Researcher: The target is a helix-turn-helix domain-containing protein from Pseudomonadota: MRPTTFECLLAHFAGTPMLPIEAVAKYLDIDKDTLISKIHRRKISFTYFRATDGQKGKKFVMVADLADHIDNCREKALEQMAKFPSFAATSEENNSKSE

The starting binder is an antibody Fv: VH: DVQLQESGPSLVKPSQTLSLTCSVTGDSIANNFWSWIRKFPGNRLEYMGYVFYEDFTYYNPSLKSRISITRDTSKNQYYLDLNSVTTEDTATYYCANGSMAYWGQGTLVTVSA VL: DIVLTQSPATLSVTPGNSVSLSCRASQSVYMVLHWYQQKSHESPRLLIKYASIRLSGIPSRFRGRGRGTRFRLSINSVETEDFGMYFCQQFASLPQTFGGGTKLEIK

Co-folded model of the target and the binder:
Amino acid sequence: MRPTTFECLLAHFAGTPMLPIEAVAKYLDIDKDTLISKIHRRKISFTYFRATDGQKGKKFVMVADLADHIDNCREKALEQMAKFPSFAATSEENNSKSE
Amino acid sequence: DVQLQESGPSLVKPSQTLSLTCSVTGDSIANNFWSWIRKFPGNRLEYMGYVFYEDFTYYNPSLKSRISITRDTSKNQYYLDLNSVTTEDTATYYCANGSMAYWGQGTLVTVSA
Amino acid sequence: DIVLTQSPATLSVTPGNSVSLSCRASQSVYMVLHWYQQKSHESPRLLIKYASIRLSGIPSRFRGRGRGTRFRLSINSVETEDFGMYFCQQFASLPQTFGGGTKLEIK
């Protein structure tokens, strides 16, 4: 049995359950301001929040939400592949193995 | 391959600050988590904390705000400062990358009058 | 803090025999548990990540299993190079914590 995306991310980020948005931007290889803009325009399925740890204004993202986003991106990619007959044959084989 | 090496004093007096350097080769420290771990006499391991991106850190609450972990990306080094040490801080100190697949060789620091 | 309890504290074994090491967590760590080997005067070596995935270069005689609170590391047909300390570590909750270790020694 393989680890979930959440388990992989949690270990990757040293057990940190919520990340500064700068770390998320670096992980997704996207500019921080572009990431914030995409969040505000609802182009990304997760959001940020401001922590109560005494650092006013700092934006955080839950690792669980980042994991869900990655899983959703994978699902969308598999659905797109299924729309093309040659990809559909390959995609159906991979999809049934991951279920 | 990534290599890490600890350097610093092997003997520190009580009440002083323990300062260690981890030098990293084979990868840039700019975009990853970088950790300090210590092993006490008797083989007990304690995770001390990490540094990621310049202002983001985590410190084990057991260290009671005595700890500071910083980095210098231009030197590809990161640092441990542990203030107000006592003999209970005697341990072998390791640096390690975020996945902890790569560890330094360890450096024994003795806290003694 | 999540407490990891390793047992036994010491295992004496003749090379060629098989052993199993236990790590129990005080609360669920999912599969976010790693196994390390540490020989005298060496740094820890990561053997198994996510409870069951061997790192590249780790012999197949090392097998990890478990999820939640109960984990085991098996070594089939122990070789002389396998003697040393074994630690489990959880990454599921800060602070990360380690088990107290199991010493594998020659009988």

How does it sit?

Modeller: Every structure and change in binding here is computed, with no measurement to confirm it. Numbering is sequential along the heavy chain (HC) and light chain (LC). The LC covers the target's N-terminal region, including helix residues E7, C8 and A11. Both chains meet the loop from F13 to T16, and CDR-H2 extends across target P20, E22, A23 and K26.

Researcher: Which binds more strongly, HC Y50F/F56R or the starting design?

Modeller: The starting design, by a wide predicted margin, so it remains the parent. In CDR-H2, Y50 touches target A14 and hydrogen-bonds to T16, while F56 rests on T16 and P20. The variant has no reliable pose. Arginine may suit that uncharged surface poorly, but the lost hydroxyl could also contribute.

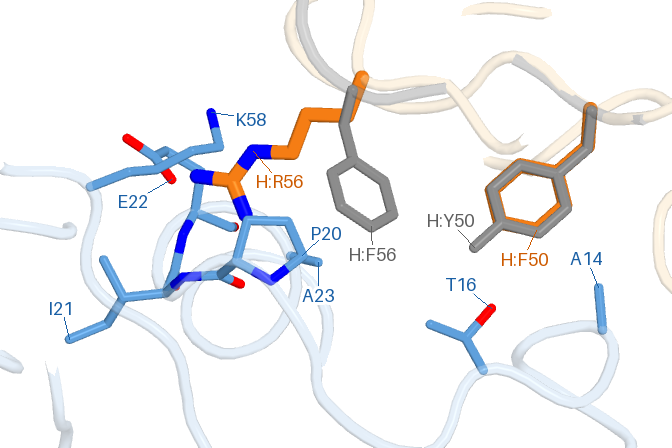
HC Y50F/F56R near target A14, T16 and P20, with the variant laid onto the parent's pose, old side chains gray, new ones orange and target residues blue. Here and below, any dashes link polar atoms that lie close in one sampled model; the text counts only contacts that most of the models share.

Researcher: Does HC F33G with LC Y30S compromise recognition?

Modeller: Yes, severely, in the prediction. In the parent, F33 of CDR-H1 lies against target F13, and Y30 of CDR-L1 against E7. The variant cannot be placed with confidence. Removing both rings plausibly strips away too much contact surface, though their effects can't be separated.

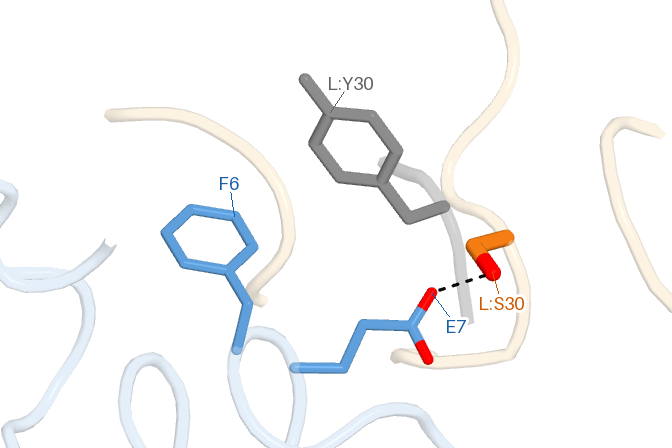
LC Y30S beside target F6 and E7.

Researcher: Does HC Y50I/G98V lose or gain affinity?

Modeller: Neither, as modelled, so the parent stays. HC I50 gives up the hydrogen bond to target T16 and only grazes A14. In CDR-H3, where G98 skimmed target A11, valine now presses on A14, and LC F91 gains a backbone hydrogen bond to G15. These gains may offset the losses, so the T16 bond appears dispensable in this combination.

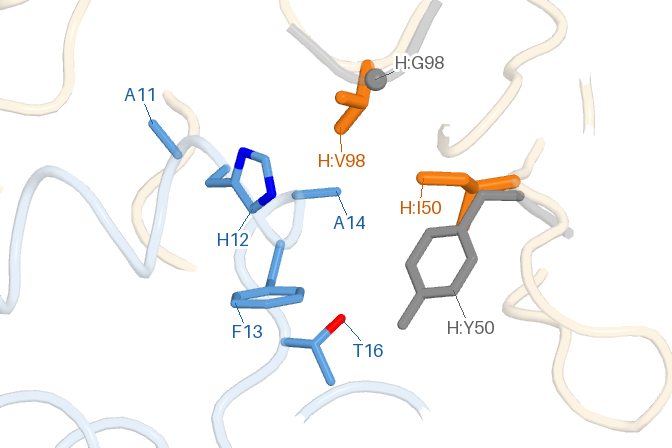
HC Y50I/G98V with target A11, A14 and T16.

Researcher: Could LC Y50I boost binding?

Modeller: Yes, a large boost is predicted, and this becomes the parent. The CDR-L2 tyrosine lay on target P3, C8 and A11 and hydrogen-bonded to the C8 backbone. Isoleucine keeps all three neighbours without that bond, while LC M31 gains contact with P3 and LC F91 with A14. A compact aliphatic group probably fits this nonpolar patch better, letting nearby loops settle in.

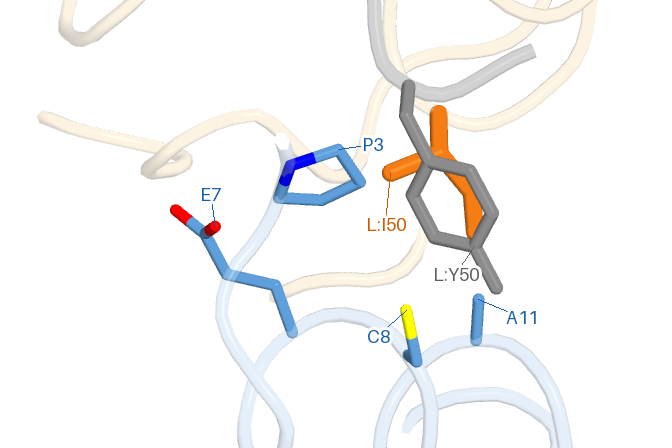
LC Y50I among target P3, C8 and A11.

Researcher: How does LC Y30L rank against the new parent?

Modeller: They look equivalent in the prediction, so the edit isn't kept. In this parent, the CDR-L1 tyrosine contacts target F6 and E7, and leucine does too. Its nonpolar surface seems an adequate substitute for the ring.

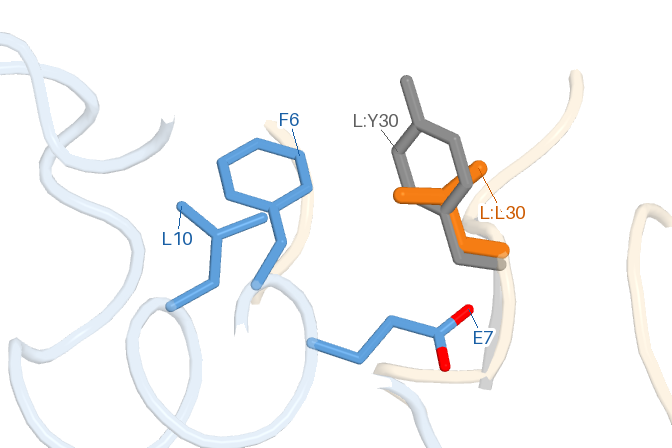
LC Y30L near target F6, E7 and L10.

Researcher: Does recognition suffer with LC V32W/L94Y?

Modeller: Yes, predicted binding falls sharply, and the pair is dropped. V32 of CDR-L1 nestles against target E7, L10 and A11, while L94 of CDR-L3 touches G15. No dependable pose emerges for the variant. Tryptophan may be too bulky for valine's place against the helix, although this round doesn't isolate it.

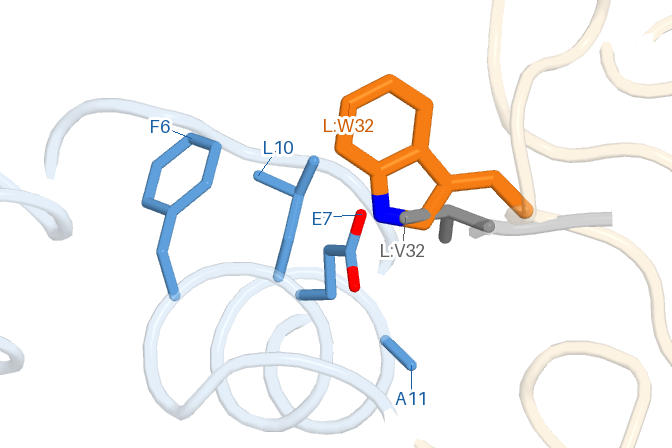
LC V32W with target E7, L10 and A11.

Researcher: Is affinity lost or gained with LC A92Y?

Modeller: It is predicted to be lost, so alanine stays. This CDR-L3 residue only brushes target L10, whereas tyrosine makes full contact. However, LC Y30 loses target F6, and HC N31 loses a hydrogen bond to target K26. The added bulk may shift the binder, costing more than it gains.

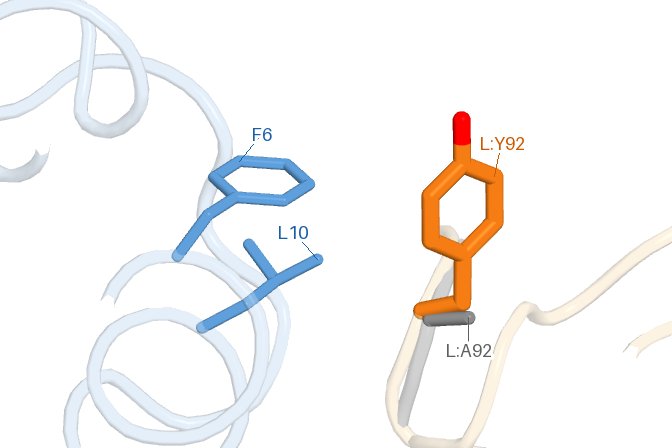
LC A92Y beside target F6 and L10.

Researcher: Might LC Y30I/V32I strengthen binding?

Modeller: No, the expected binding is much weaker, and the parent stands. Position 30 still touches target F6 and E7, and position 32 still touches E7, L10 and A11, so the contacts don't explain the drop. Both unfavorable pairs that alter V32 enlarge it, which suggests limited room, but each includes a second edit.

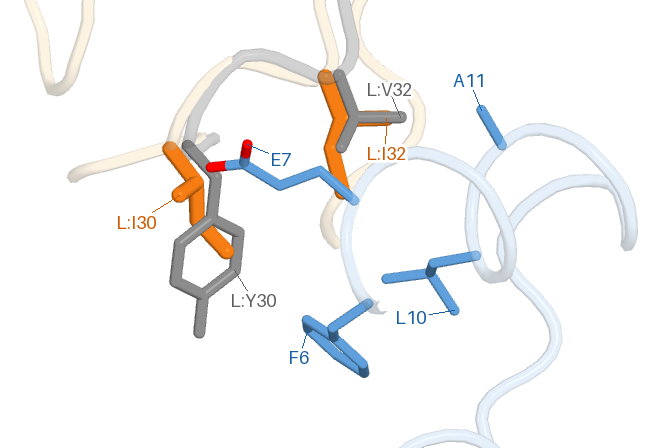
LC Y30I/V32I against target F6, E7, L10 and A11.

Researcher: Which is stronger, LC Y30N/F91M or the parent?

Modeller: Neither, computationally, so nothing carries forward. Asparagine at 30 keeps target E7 but loses F6, as might be expected of a shorter, polar side chain. In CDR-L3, methionine takes over phenylalanine's contact with target A14. Either both edits matter little or their effects cancel.

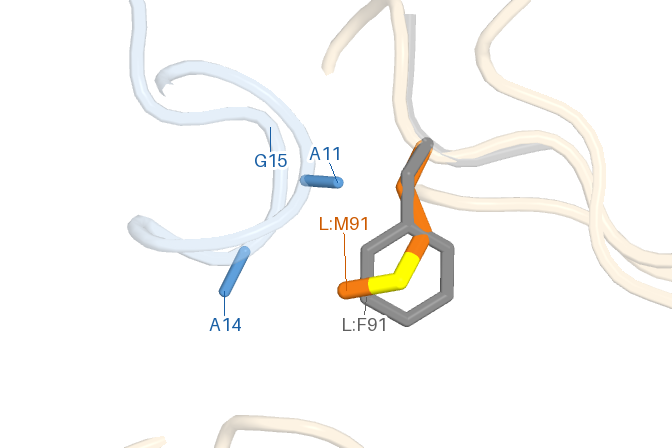
LC F91M near target A11, A14 and G15.

Researcher: Does LC Y30L/F91M impair recognition?

Modeller: No, predicted recognition improves, and both edits join the parent. L30 retains tyrosine's contacts with target F6 and E7, and M91 retains A14, so the contacts show no obvious cause. Y30L alone was neutral, as was F91M with Y30N, which points to the combination. Flexible methionine may fit better at the helix end, with the benefit showing when position 30 still covers F6.

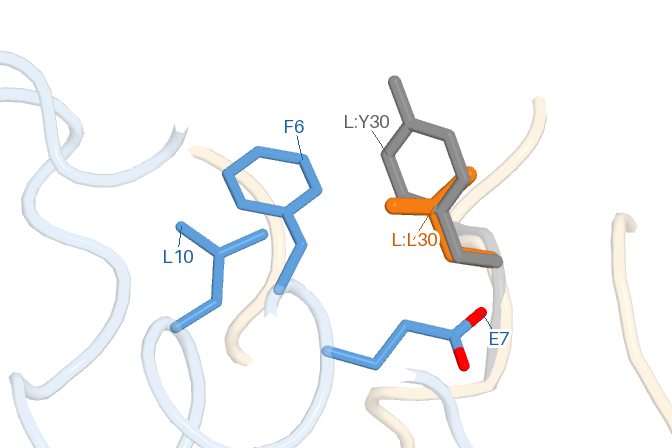
LC Y30L with target F6, E7 and L10.

Researcher: Does HC Y53D give up affinity or add it?

Modeller: It adds predicted affinity and is carried forward. The CDR-H2 tyrosine leaned on target K26, while aspartate forms a salt bridge with K58, despite lying near the like-charged E22. Other contacts rearrange: HC N32 picks up K26, HC F33 gains L19, and HC F52 trades F13 for P20, while HC E54 loses E22 and LC V32 loses L10. The salt bridge and repacking plausibly outweigh the repulsion.

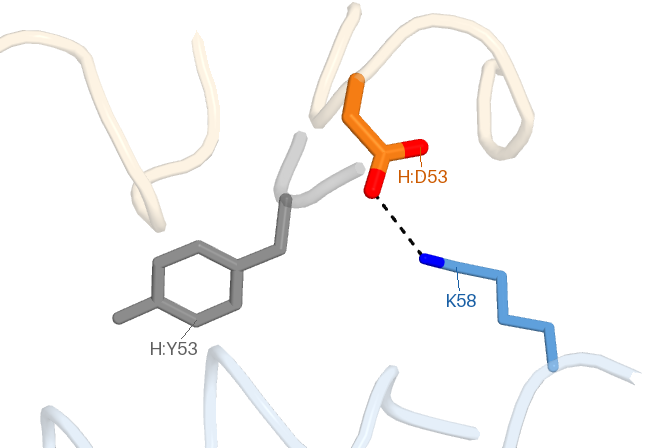
HC Y53D and target K58, with the old binder laid onto the new pose.

Researcher: Could HC N31F with LC L94Y improve binding?

Modeller: No, predicted binding stays level, and neither is kept. In CDR-H1, phenylalanine adds target E22 to asparagine's contact with K26. LC Y94 extends from G15 to T16 and P17, hydrogen-bonding to T16. Meanwhile HC Y50 loses its packing against T16, and LC M91 loses A11, so new contacts may simply displace old ones. Tolerance of L94Y here makes V32W the likelier cause of the earlier drop, though the parent has changed.

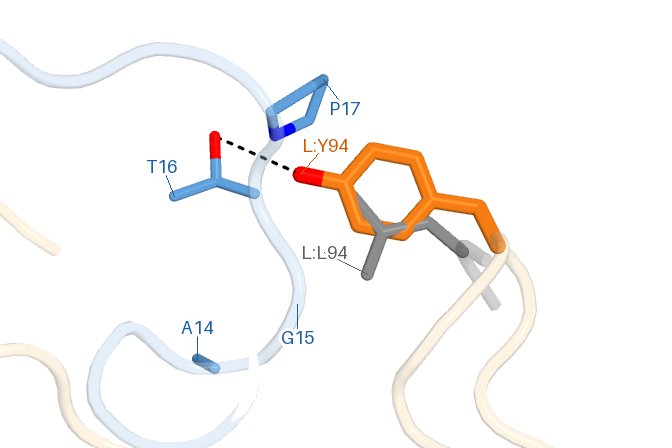
LC L94Y beside target G15, T16 and P17.

Researcher: How does HC N31G compare with the parent?

Modeller: The two are predicted to bind about equally, so asparagine remains. It rests on target K26, whereas glycine only skims A23 and K26. With both a ring and no side chain tolerated, this position probably contributes little.

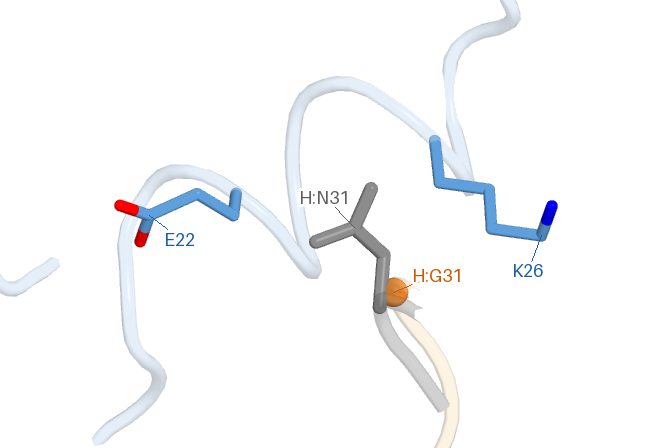
HC N31G near target E22 and K26.

Researcher: Is recognition compromised by HC D55N?

Modeller: No, it looks unaffected in the model, and the parent is unchanged. This CDR-H2 aspartate touches target K58 without a salt bridge. Asparagine hardly reaches it, while HC N31 gains target E22. The charge at 55 seems unnecessary, perhaps because HC D53 already pairs with that lysine.

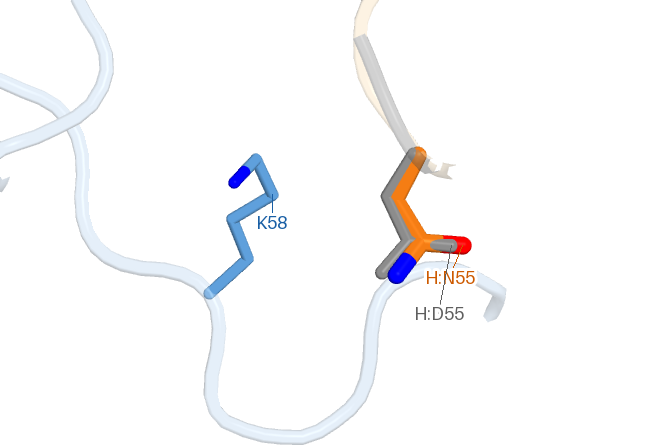
HC D55N beside target K58.

Researcher: Does affinity fall or rise with HC F56Y?

Modeller: Neither is predicted, so phenylalanine stays. It lies on target T16, P20 and F60. Tyrosine keeps P20 and F60, adds contact with M18, and hydrogen-bonds to T16 and the M18 backbone. Those bonds may only repay the cost of taking the hydroxyl out of water.

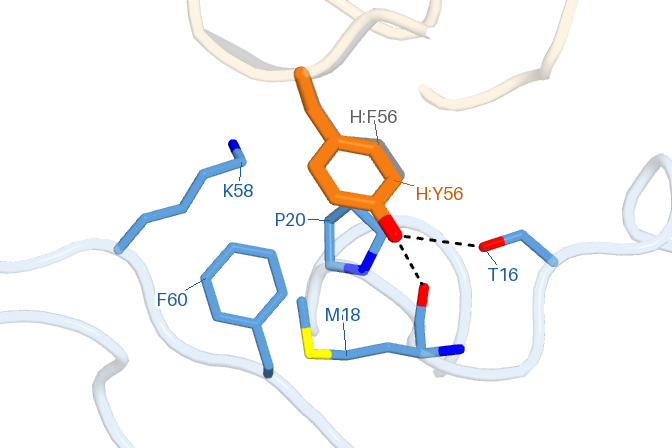
HC F56Y among target T16, M18, P20 and F60.

Researcher: Which design comes out best overall?

Modeller: The one carrying LC Y30L/Y50I/F91M and HC Y53D. It has a confidently modelled interface and is predicted to bind far more strongly than the start.

Its sequences are: VH: DVQLQESGPSLVKPSQTLSLTCSVTGDSIANNFWSWIRKFPGNRLEYMGYVFDEDFTYYNPSLKSRISITRDTSKNQYYLDLNSVTTEDTATYYCANGSMAYWGQGTLVTVSA VL: DIVLTQSPATLSVTPGNSVSLSCRASQSVLMVLHWYQQKSHESPRLLIKIASIRLSGIPSRFRGRGRGTRFRLSINSVETEDFGMYFCQQMASLPQTFGGGTKLEIK

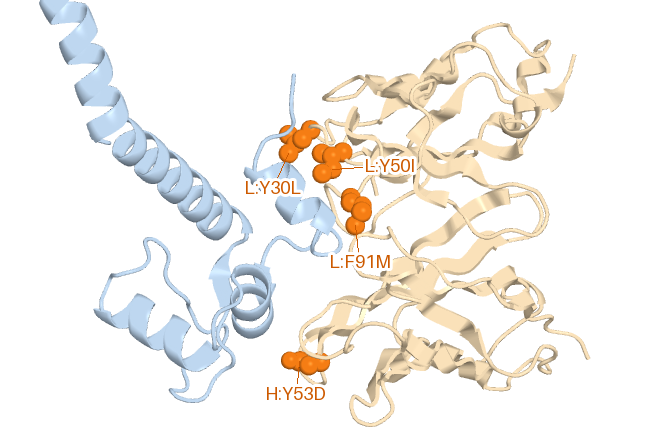
The whole final complex, with the target pale blue, the binder pale orange and side chains that differ from the start as orange spheres.

Researcher: What does this target want from a binder?

Modeller: The predictions favor aliphatic side chains along its N-terminal helix: above all isoleucine at LC 50 on target P3, C8 and A11, then leucine at LC 30 on F6 and E7 together with methionine at LC 91 on A11 and A14. They also favor aspartate at HC 53, pairing with target K58. The best design keeps aromatic rings at HC 33, 50, 52 and 56 over the stretch from target F13 to A23, though their individual worth is not established. HC 31 and 55 tolerate the changes tried.

The predictions argue against tyrosine at LC 92. Less certainly, because these edits came in pairs, they argue against enlarging LC V32, putting arginine at HC 56, or stripping the rings from HC 33 and LC 30 together. Fit appears to matter more here than extra contacts or hydrogen bonds.